Designing a nanobody against a CopG family protein

The target is a ribbon-helix-helix protein of the CopG family from Aeromonas. The site consists mainly of strands and neighbouring loops, where charged side chains lie alongside a small hydrophobic patch.

Target sequence: MKLSTKQIRLHKLAILLCDGAEVKSERIMAELECSAPTFTRTLREFKEEYGAEVAYKKASQSYVLINKGVIISQDIEQMKQRLLENKKENNNVVNIAKPQKKSISVSIDFKLSKQLNKVAMELNATRSEIIEVLIRNFGSKEQLSKIFEDAA

Starting nanobody sequence: QVQLVESGGGLVQAGGSLRLSCAASGFTGSIQAFHWYRQAPGKEREWVAAIDVSDGDTHYADSVKGRFTISRDNAKNTVYLQMNSLKPEDTAVYYCNVIEKVAPEEYEDYWGQGTQVTVSS

Predicted structure:
Amino acid sequence: MKLSTKQIRLHKLAILLCDGAEVKSERIMAELECSAPTFTRTLREFKEEYGAEVAYKKASQSYVLINKGVIISQDIEQMKQRLLENKKENNNVVNIAKPQKKSISVSIDFKLSKQLNKVAMELNATRSEIIEVLIRNFGSKEQLSKIFEDAA
Amino acid sequence: QVQLVESGGGLVQAGGSLRLSCAASGFTGSIQAFHWYRQAPGKEREWVAAIDVSDGDTHYADSVKGRFTISRDNAKNTVYLQMNSLKPEDTAVYYCNVIEKVAPEEYEDYWGQGTQVTVSS
């Protein structure tokens, strides 16, 4: 099971905060391997996803959980297990060369862009991954020619 | 003006018990959580325990789990730390820390003056 970058950050943040101790902001950003803007966004997502409340302590520049929302101890253990399995999966792939990625720019219909985003979120994947799956499975000339014929 | 007054510290033999209190007053916003910290000579301040006001959930550092119990009296804005099976390594000044919500998404925290706990072997 592959975790998205957002899910990895949310899991790490939950694990760090749910012990109840205050955690310095610089330690959180180091553990999440993210910038301050990304941490701010992750903290908002964490509160929204779990209904949690987190206090910032200015003097110590630290965050402390004051309401864990719907998170229970079993969820934390599952998050730890998911992070371990995601790490093992990535290590198994490390012996295989990283796929080369190439950035491309395309313009598509607004409604299709929204559908792409929705499907990506529902499948817990990136937009690039969805496009790659579509191309791999439905991108042959034979398949596409048939579709263009029917649409005309 | 916010005031936090700790009490209940003292000298006790190893294996003994103490109960610390922290009385909080002067808050204009809502208290969100009570924490206990401790600082031994020459060491950095260490988190010990917390109680969250909204759901009553409690949290403990691994070093004190099963021996210490945090609780509060909602009517008096007072938090307690029951310390059982005390060890010489529990010797420290114990500080109360209170988190107040002063506005949406804005918090202030306050510290007491501390109370000395000394555990003799």
């Amino acid at each position: 099971m592959k975790l998205s970058t957002k899910q990895i950050r949310l899991h790490k943040l939950a694990i760090l905060l749910c012990d109840g101790a205050e955690v310095k902001s610089e330690r959180i950003m180091a553990e999440l391997e993210c910038s301050a803007p990304t941490f701010t966004r992750t903290l908002r997502e964490f509160k929204e996803e779990y209904g949690a409340e987190v206090a910032y302590k200015k003097a110590s520049q630290s965050y402390v959980l004051i309401n864990k929302g719907v998170i229970i101890s079993q969820d934390i253990e599952q998050m730890k297990q998911r992070l371990l399995e995601n790490k093992k999966e990535n290590n198994n792939v490390v012996n295989i060369a990283k796929p080369q990625k190439k950035s491309i720019s395309v313009s598509i219909d607004f409604k299709l862009s929204k559908q792409l985003n929705k499907v990506a979120m529902e499948l817990n994947a990136t937009r690039s991954e969805i496009i790659e799956v579509l191309i791999r499975n439905f991108g042959s000339k034979e398949q596409l020619s048939k579709i263009f014929e029917d649409a005309a | 003006q916010v005031q936090l007054v700790e009490s209940g510290g003292g000298l006790v033999q190893a294996g003994g018990s103490l109960r610390l209190s922290c009385a909080a007053s002067g808050f204009t916003g809502s208290i969100q959580a009570f924490h206990w910290y401790r600082q031994a000579p020459g060491k950095e301040r260490e988190w010990v325990a917390a109680i969250d006001v909204s759901d009553g959930d409690t949290h403990y550092a691994d070093s004190v789990k099963g021996r210490f119990t945090i609780s509060r009296d909602n009517a008096k804005n007072t938090v307690y730390l029951q310390m059982n099976s005390l060890k010489p390594e529990d010797t420290a000044v114990y500080y109360c820390n209170v988190i107040e919500k002063v506005a949406p998404e804005e918090y202030e925290d306050y510290w007491g003056q501390g109370t000395q706990v000394t555990v003799s072997s």

Numbering is sequential along each chain, not by an antibody scheme. All structures and binding effects here are computed estimates that experiments would have to confirm.

At the start, the binder's CDR3 loop forms salt bridges with target K47, E53, K57 and K58. CDR1 and CDR2 meet target I66, while CDR2 and the framework cover the target loop around G20. Each trial modifies the working design, meaning the best design so far.

Trial 1 makes Y107W and D109W in CDR3, and the binder is predicted to grip the target far more loosely than the starting design does. Binder Y107 originally hydrogen-bonds to target E53 and rests against A55 and I66, while binder D109 pairs with target K57. The tryptophans add bulk and remove a hydroxyl and a charge, and the variant has no reliable modelled placement. Either change could be responsible, and both are dropped.

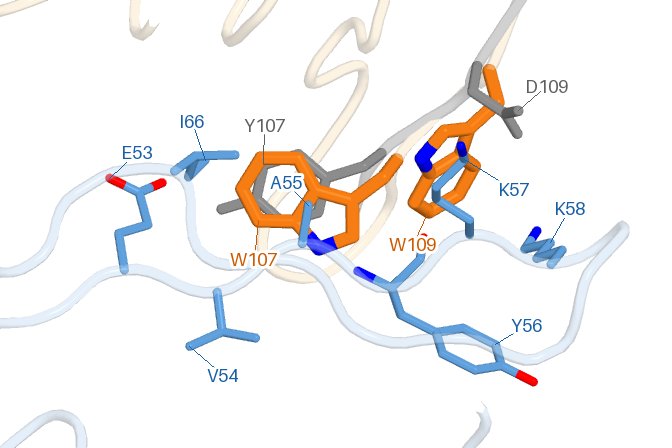
Y107W and D109W laid onto the earlier pose near target E53, A55, K57 and I66, with old side chains gray, new ones orange and target residues blue. Throughout, dashed lines are the polar contacts of just the one model drawn; some don't hold up in repeat predictions, and the text doesn't count them.

Trial 2 combines D52G and D57L in CDR2, a step backward in predicted binding. Binder D52 lies against target I66, which glycine hardly reaches, and leucine gives up the salt bridge from binder D57 to target K68. Binder Y107 also leaves I66. New contacts, from binder D55 to target N67 and binder I99 to target I66, apparently do not compensate, so the starting design stays.

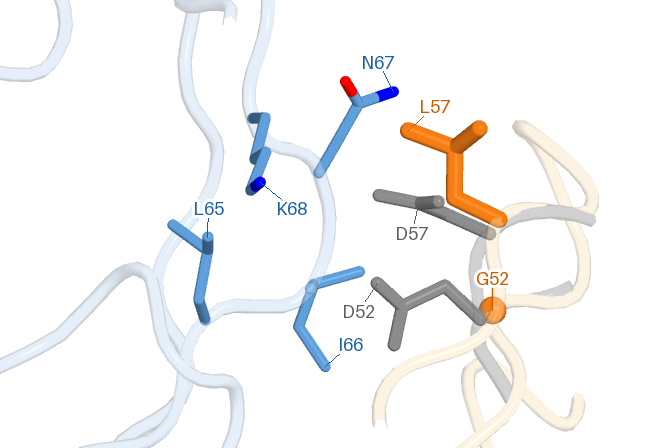
D52G and D57L beside target I66, N67 and K68.

Trial 3 makes H59Y in CDR2, and computed affinity falls sharply. The histidine sits against target D19 and G20, whereas the tyrosine variant cannot be placed with confidence. The contacts do not explain the loss, and the change is set aside.

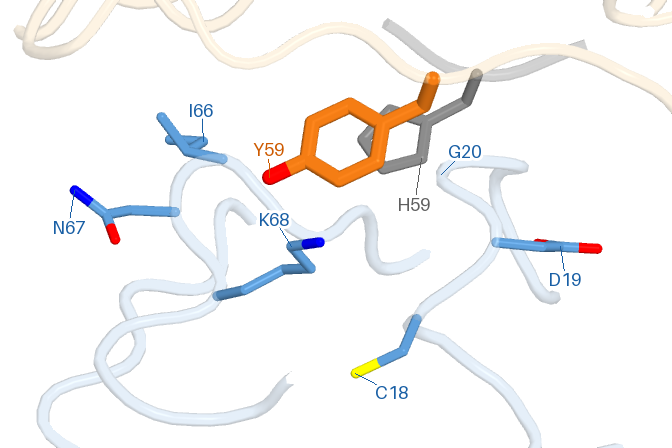
H59Y beside target C18, D19 and G20.

Trial 4 makes H35T in CDR1, after which the binder is expected to hold the target much more loosely. Binder H35 only grazes target G20 and V64, yet the variant has no dependable pose and is discarded. The histidine may help shape the binder's own surface.

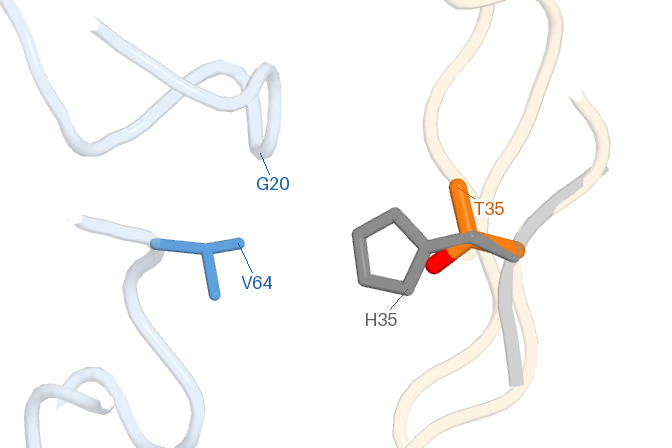
H35T near target G20 and V64.

Trial 5 pairs H59I in CDR2 with E108Q in CDR3, a large step backward in modelled binding. Isoleucine replaces the ring lying on target D19 and G20, and glutamine removes the charge that pairs with target K58. The resulting complex is uncertain, the two effects cannot be separated, and neither change is kept.

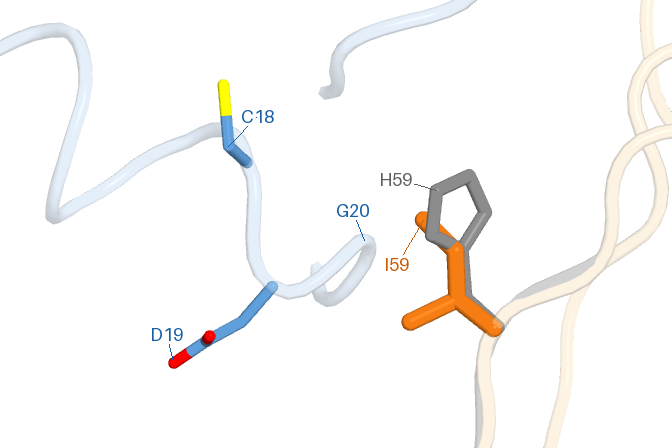
H59I laid onto the earlier pose beside target C18, D19 and G20.

Trial 6 makes K101V in CDR3, and predicted affinity decreases greatly. Binder K101 forms a salt bridge with target E53, which a short, neutral valine cannot reproduce. No convincing pose emerges, suggesting that lysine's reach and charge matter here, and K101 stays.

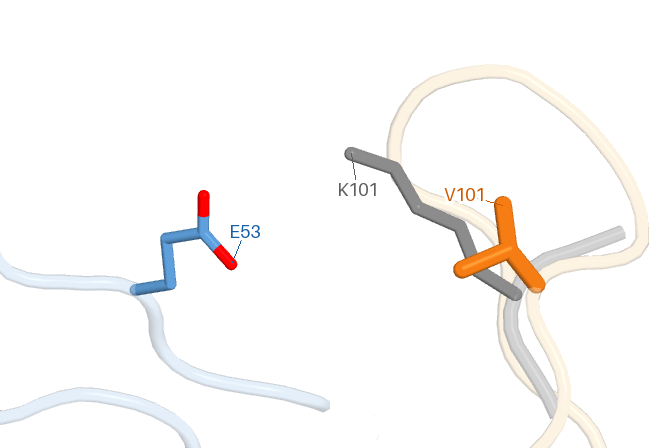
K101V near target E53.

Trial 7 makes D52I in CDR2, and the binder is predicted to grip more tightly than the working design. Both side chains lie against target I66, but isoleucine offers a hydrophobic partner and probably avoids the cost of partly burying a charge. Binder I99 gains contact with I66 as binder Y107 loses it, and the hydrogen bond from binder S54 to target N67 disappears. D52I enters the working design.

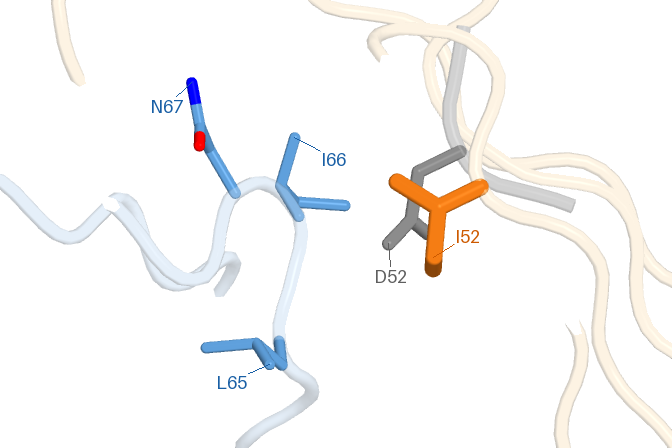
D52I beside target L65, I66 and N67.

Trial 8 makes D109T in CDR3, a major setback for computed binding. Binder D109 both rests against target K57 and balances its charge. Threonine is polar but neutral, so the missing salt bridge may explain why the variant lacks a trustworthy pose. It is dropped.

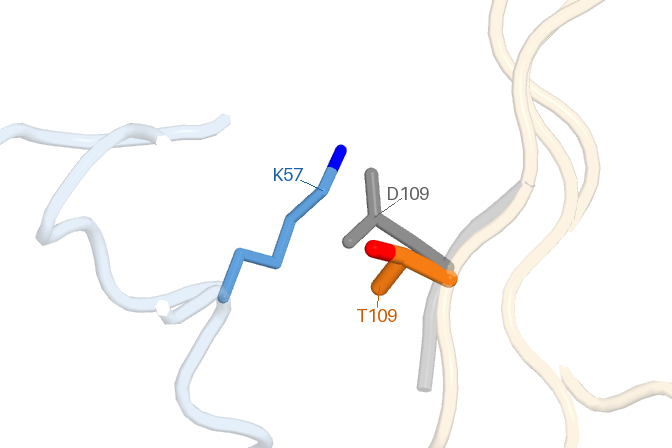
D109T near target K57.

Trial 9 makes D109G, and predicted affinity drops steeply. Glycine removes the side chain facing target K57 and may also loosen CDR3. The binder's placement is again uncertain, and the working design keeps its aspartate.

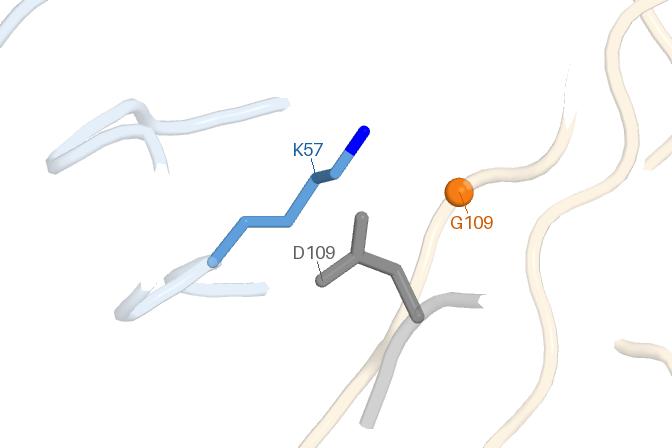
D109G near target K57.

Trial 10 makes H59Y, now alongside binder I52, and the binder is expected to hold the target more tightly. Tyrosine lies on target D19 and G20 just as histidine does, so the contacts alone do not explain the gain. The same change fares badly in trial 3, and the two variants differ only at binder position 52. A substitution's predicted effect can therefore depend on the rest of its loop. H59Y is carried forward.

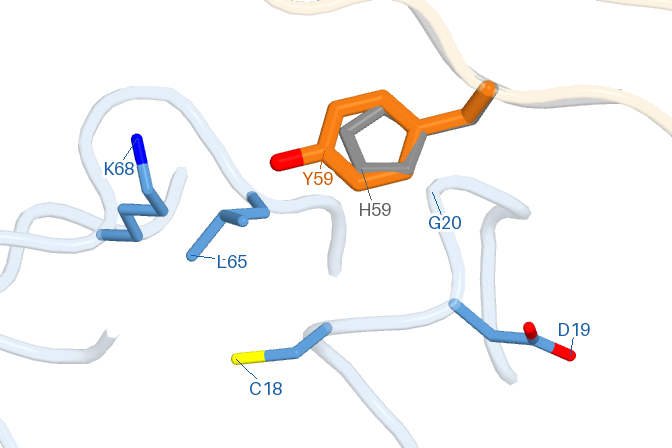
H59Y with target C18, D19, G20, L65 and K68.

Trial 11 combines A50S in CDR2 with D109Q in CDR3, a large step backward in predicted binding. Binder A50 only brushes target G20, while glutamine cannot keep the salt bridge to target K57. The variant has no reliable pose and is dropped. Charge loss fits the other results at position 109, although the serine may contribute.

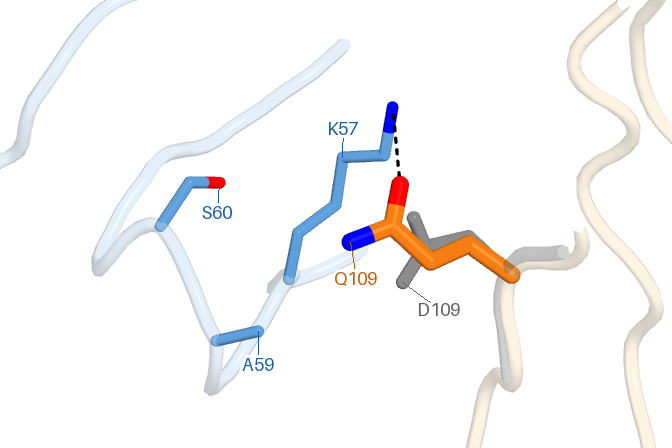
D109Q near target K57, A59 and S60.

Trial 12 makes I52L and D55G in CDR2, and computed affinity increases. In the current working design, binder I52 only skims target L65 and I66, whereas leucine, branching farther from the backbone, settles against both. Glycine gives up a salt bridge that binder D55 now makes with target K68, but binder D57 gains close contact with that lysine, and binder S54 regains its hydrogen bond to target N67. Better hydrophobic fit and a more pliable loop are both plausible causes. Neither change is tested alone, and both are kept.

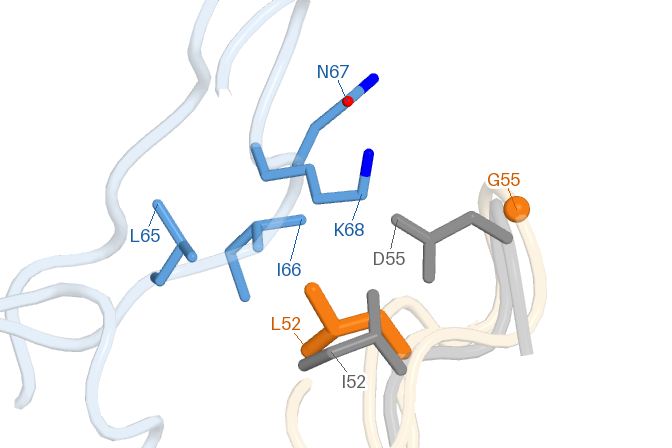
I52L and D55G beside target L65, I66, N67 and K68.

Trial 13 makes A33S in CDR1 and N97F in CDR3, and the modelled grip becomes far looser. Binder A33 lightly touches target I66, and binder N97 hydrogen-bonds to target K57. Phenylalanine cannot make that bond, and serine brings a polar group near a hydrophobic one. With no dependable pose, either explanation remains possible, and both changes are discarded.

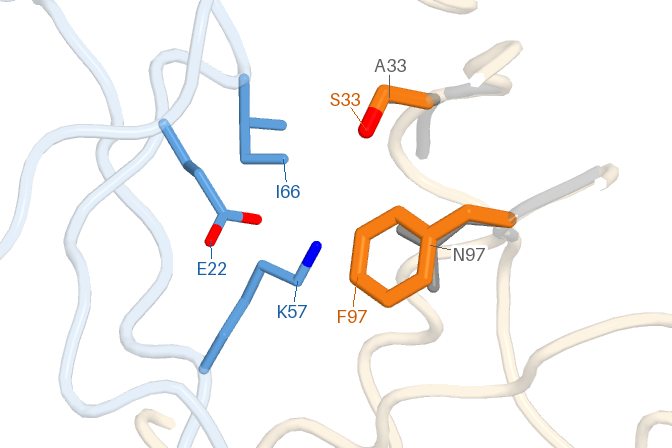
N97F and A33S laid onto the earlier pose near target E22, K57 and I66.

Trial 14 makes L52Y, a large step down from the working design in predicted binding. Tyrosine keeps leucine's contacts with target L65 and I66, reaches V64 and hydrogen-bonds to the backbone of G20. However, binder D57 loses its close fit against target K68, and binder Y59 loses a contact it has by now acquired with target C18. The larger ring may displace its neighbours, so added contacts at one position need not help the whole. Leucine stays.

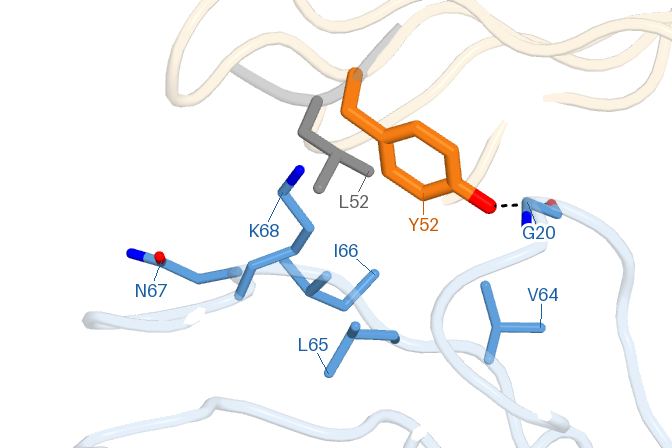
L52Y among target G20, V64, L65 and I66.

Trial 15 restores two starting residues with L52D and Y59H, and predicted affinity decreases. Aspartate keeps target I66 but loses L65, while histidine keeps target D19 and G20 but loses C18. The wider coverage by leucine and tyrosine together probably accounts for their advantage, and both remain.

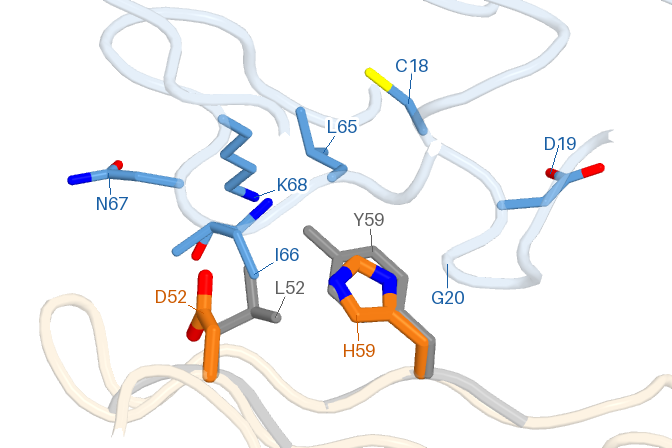
Y59H and L52D with target C18, D19, G20, L65 and I66.

The best design overall comes from trial 12. It differs from the start by D52L, D55G and H59Y, all in CDR2, and is predicted to bind far better, with a confidently modelled interface.

Final sequence: QVQLVESGGGLVQAGGSLRLSCAASGFTGSIQAFHWYRQAPGKEREWVAAILVSGGDTYYADSVKGRFTISRDNAKNTVYLQMNSLKPEDTAVYYCNVIEKVAPEEYEDYWGQGTQVTVSS

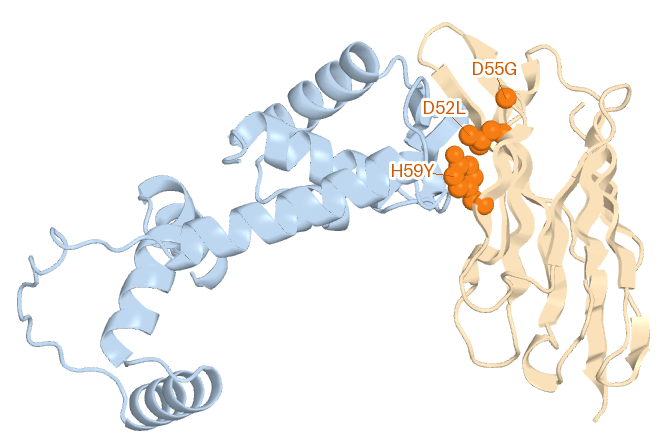
The final complex, with the target pale blue, the binder pale orange and side chains that differ from the start as orange spheres.

Against this target, the predictions favor a binder that matches the site's charges with CDR3. Binder D109 facing target K57 and binder K101 facing target E53 have the clearest support. The final model also pairs binder E105 with target K47 and binder D57 with target K68, and keeps hydrogen bonds from binder Y37, S54, N97 and Y107.

In CDR2, the predictions favor a medium-sized aliphatic side chain at position 52 against target L65 and I66, best as leucine accompanied by glycine at 55. Tyrosine at binder position 59 suits the target loop from C18 to G20 when position 52 is aliphatic. The changes to avoid are neutralizing binder D109 or K101, enlarging position 52 to tyrosine, and replacing H35 with threonine, however slight its contact with the target appears.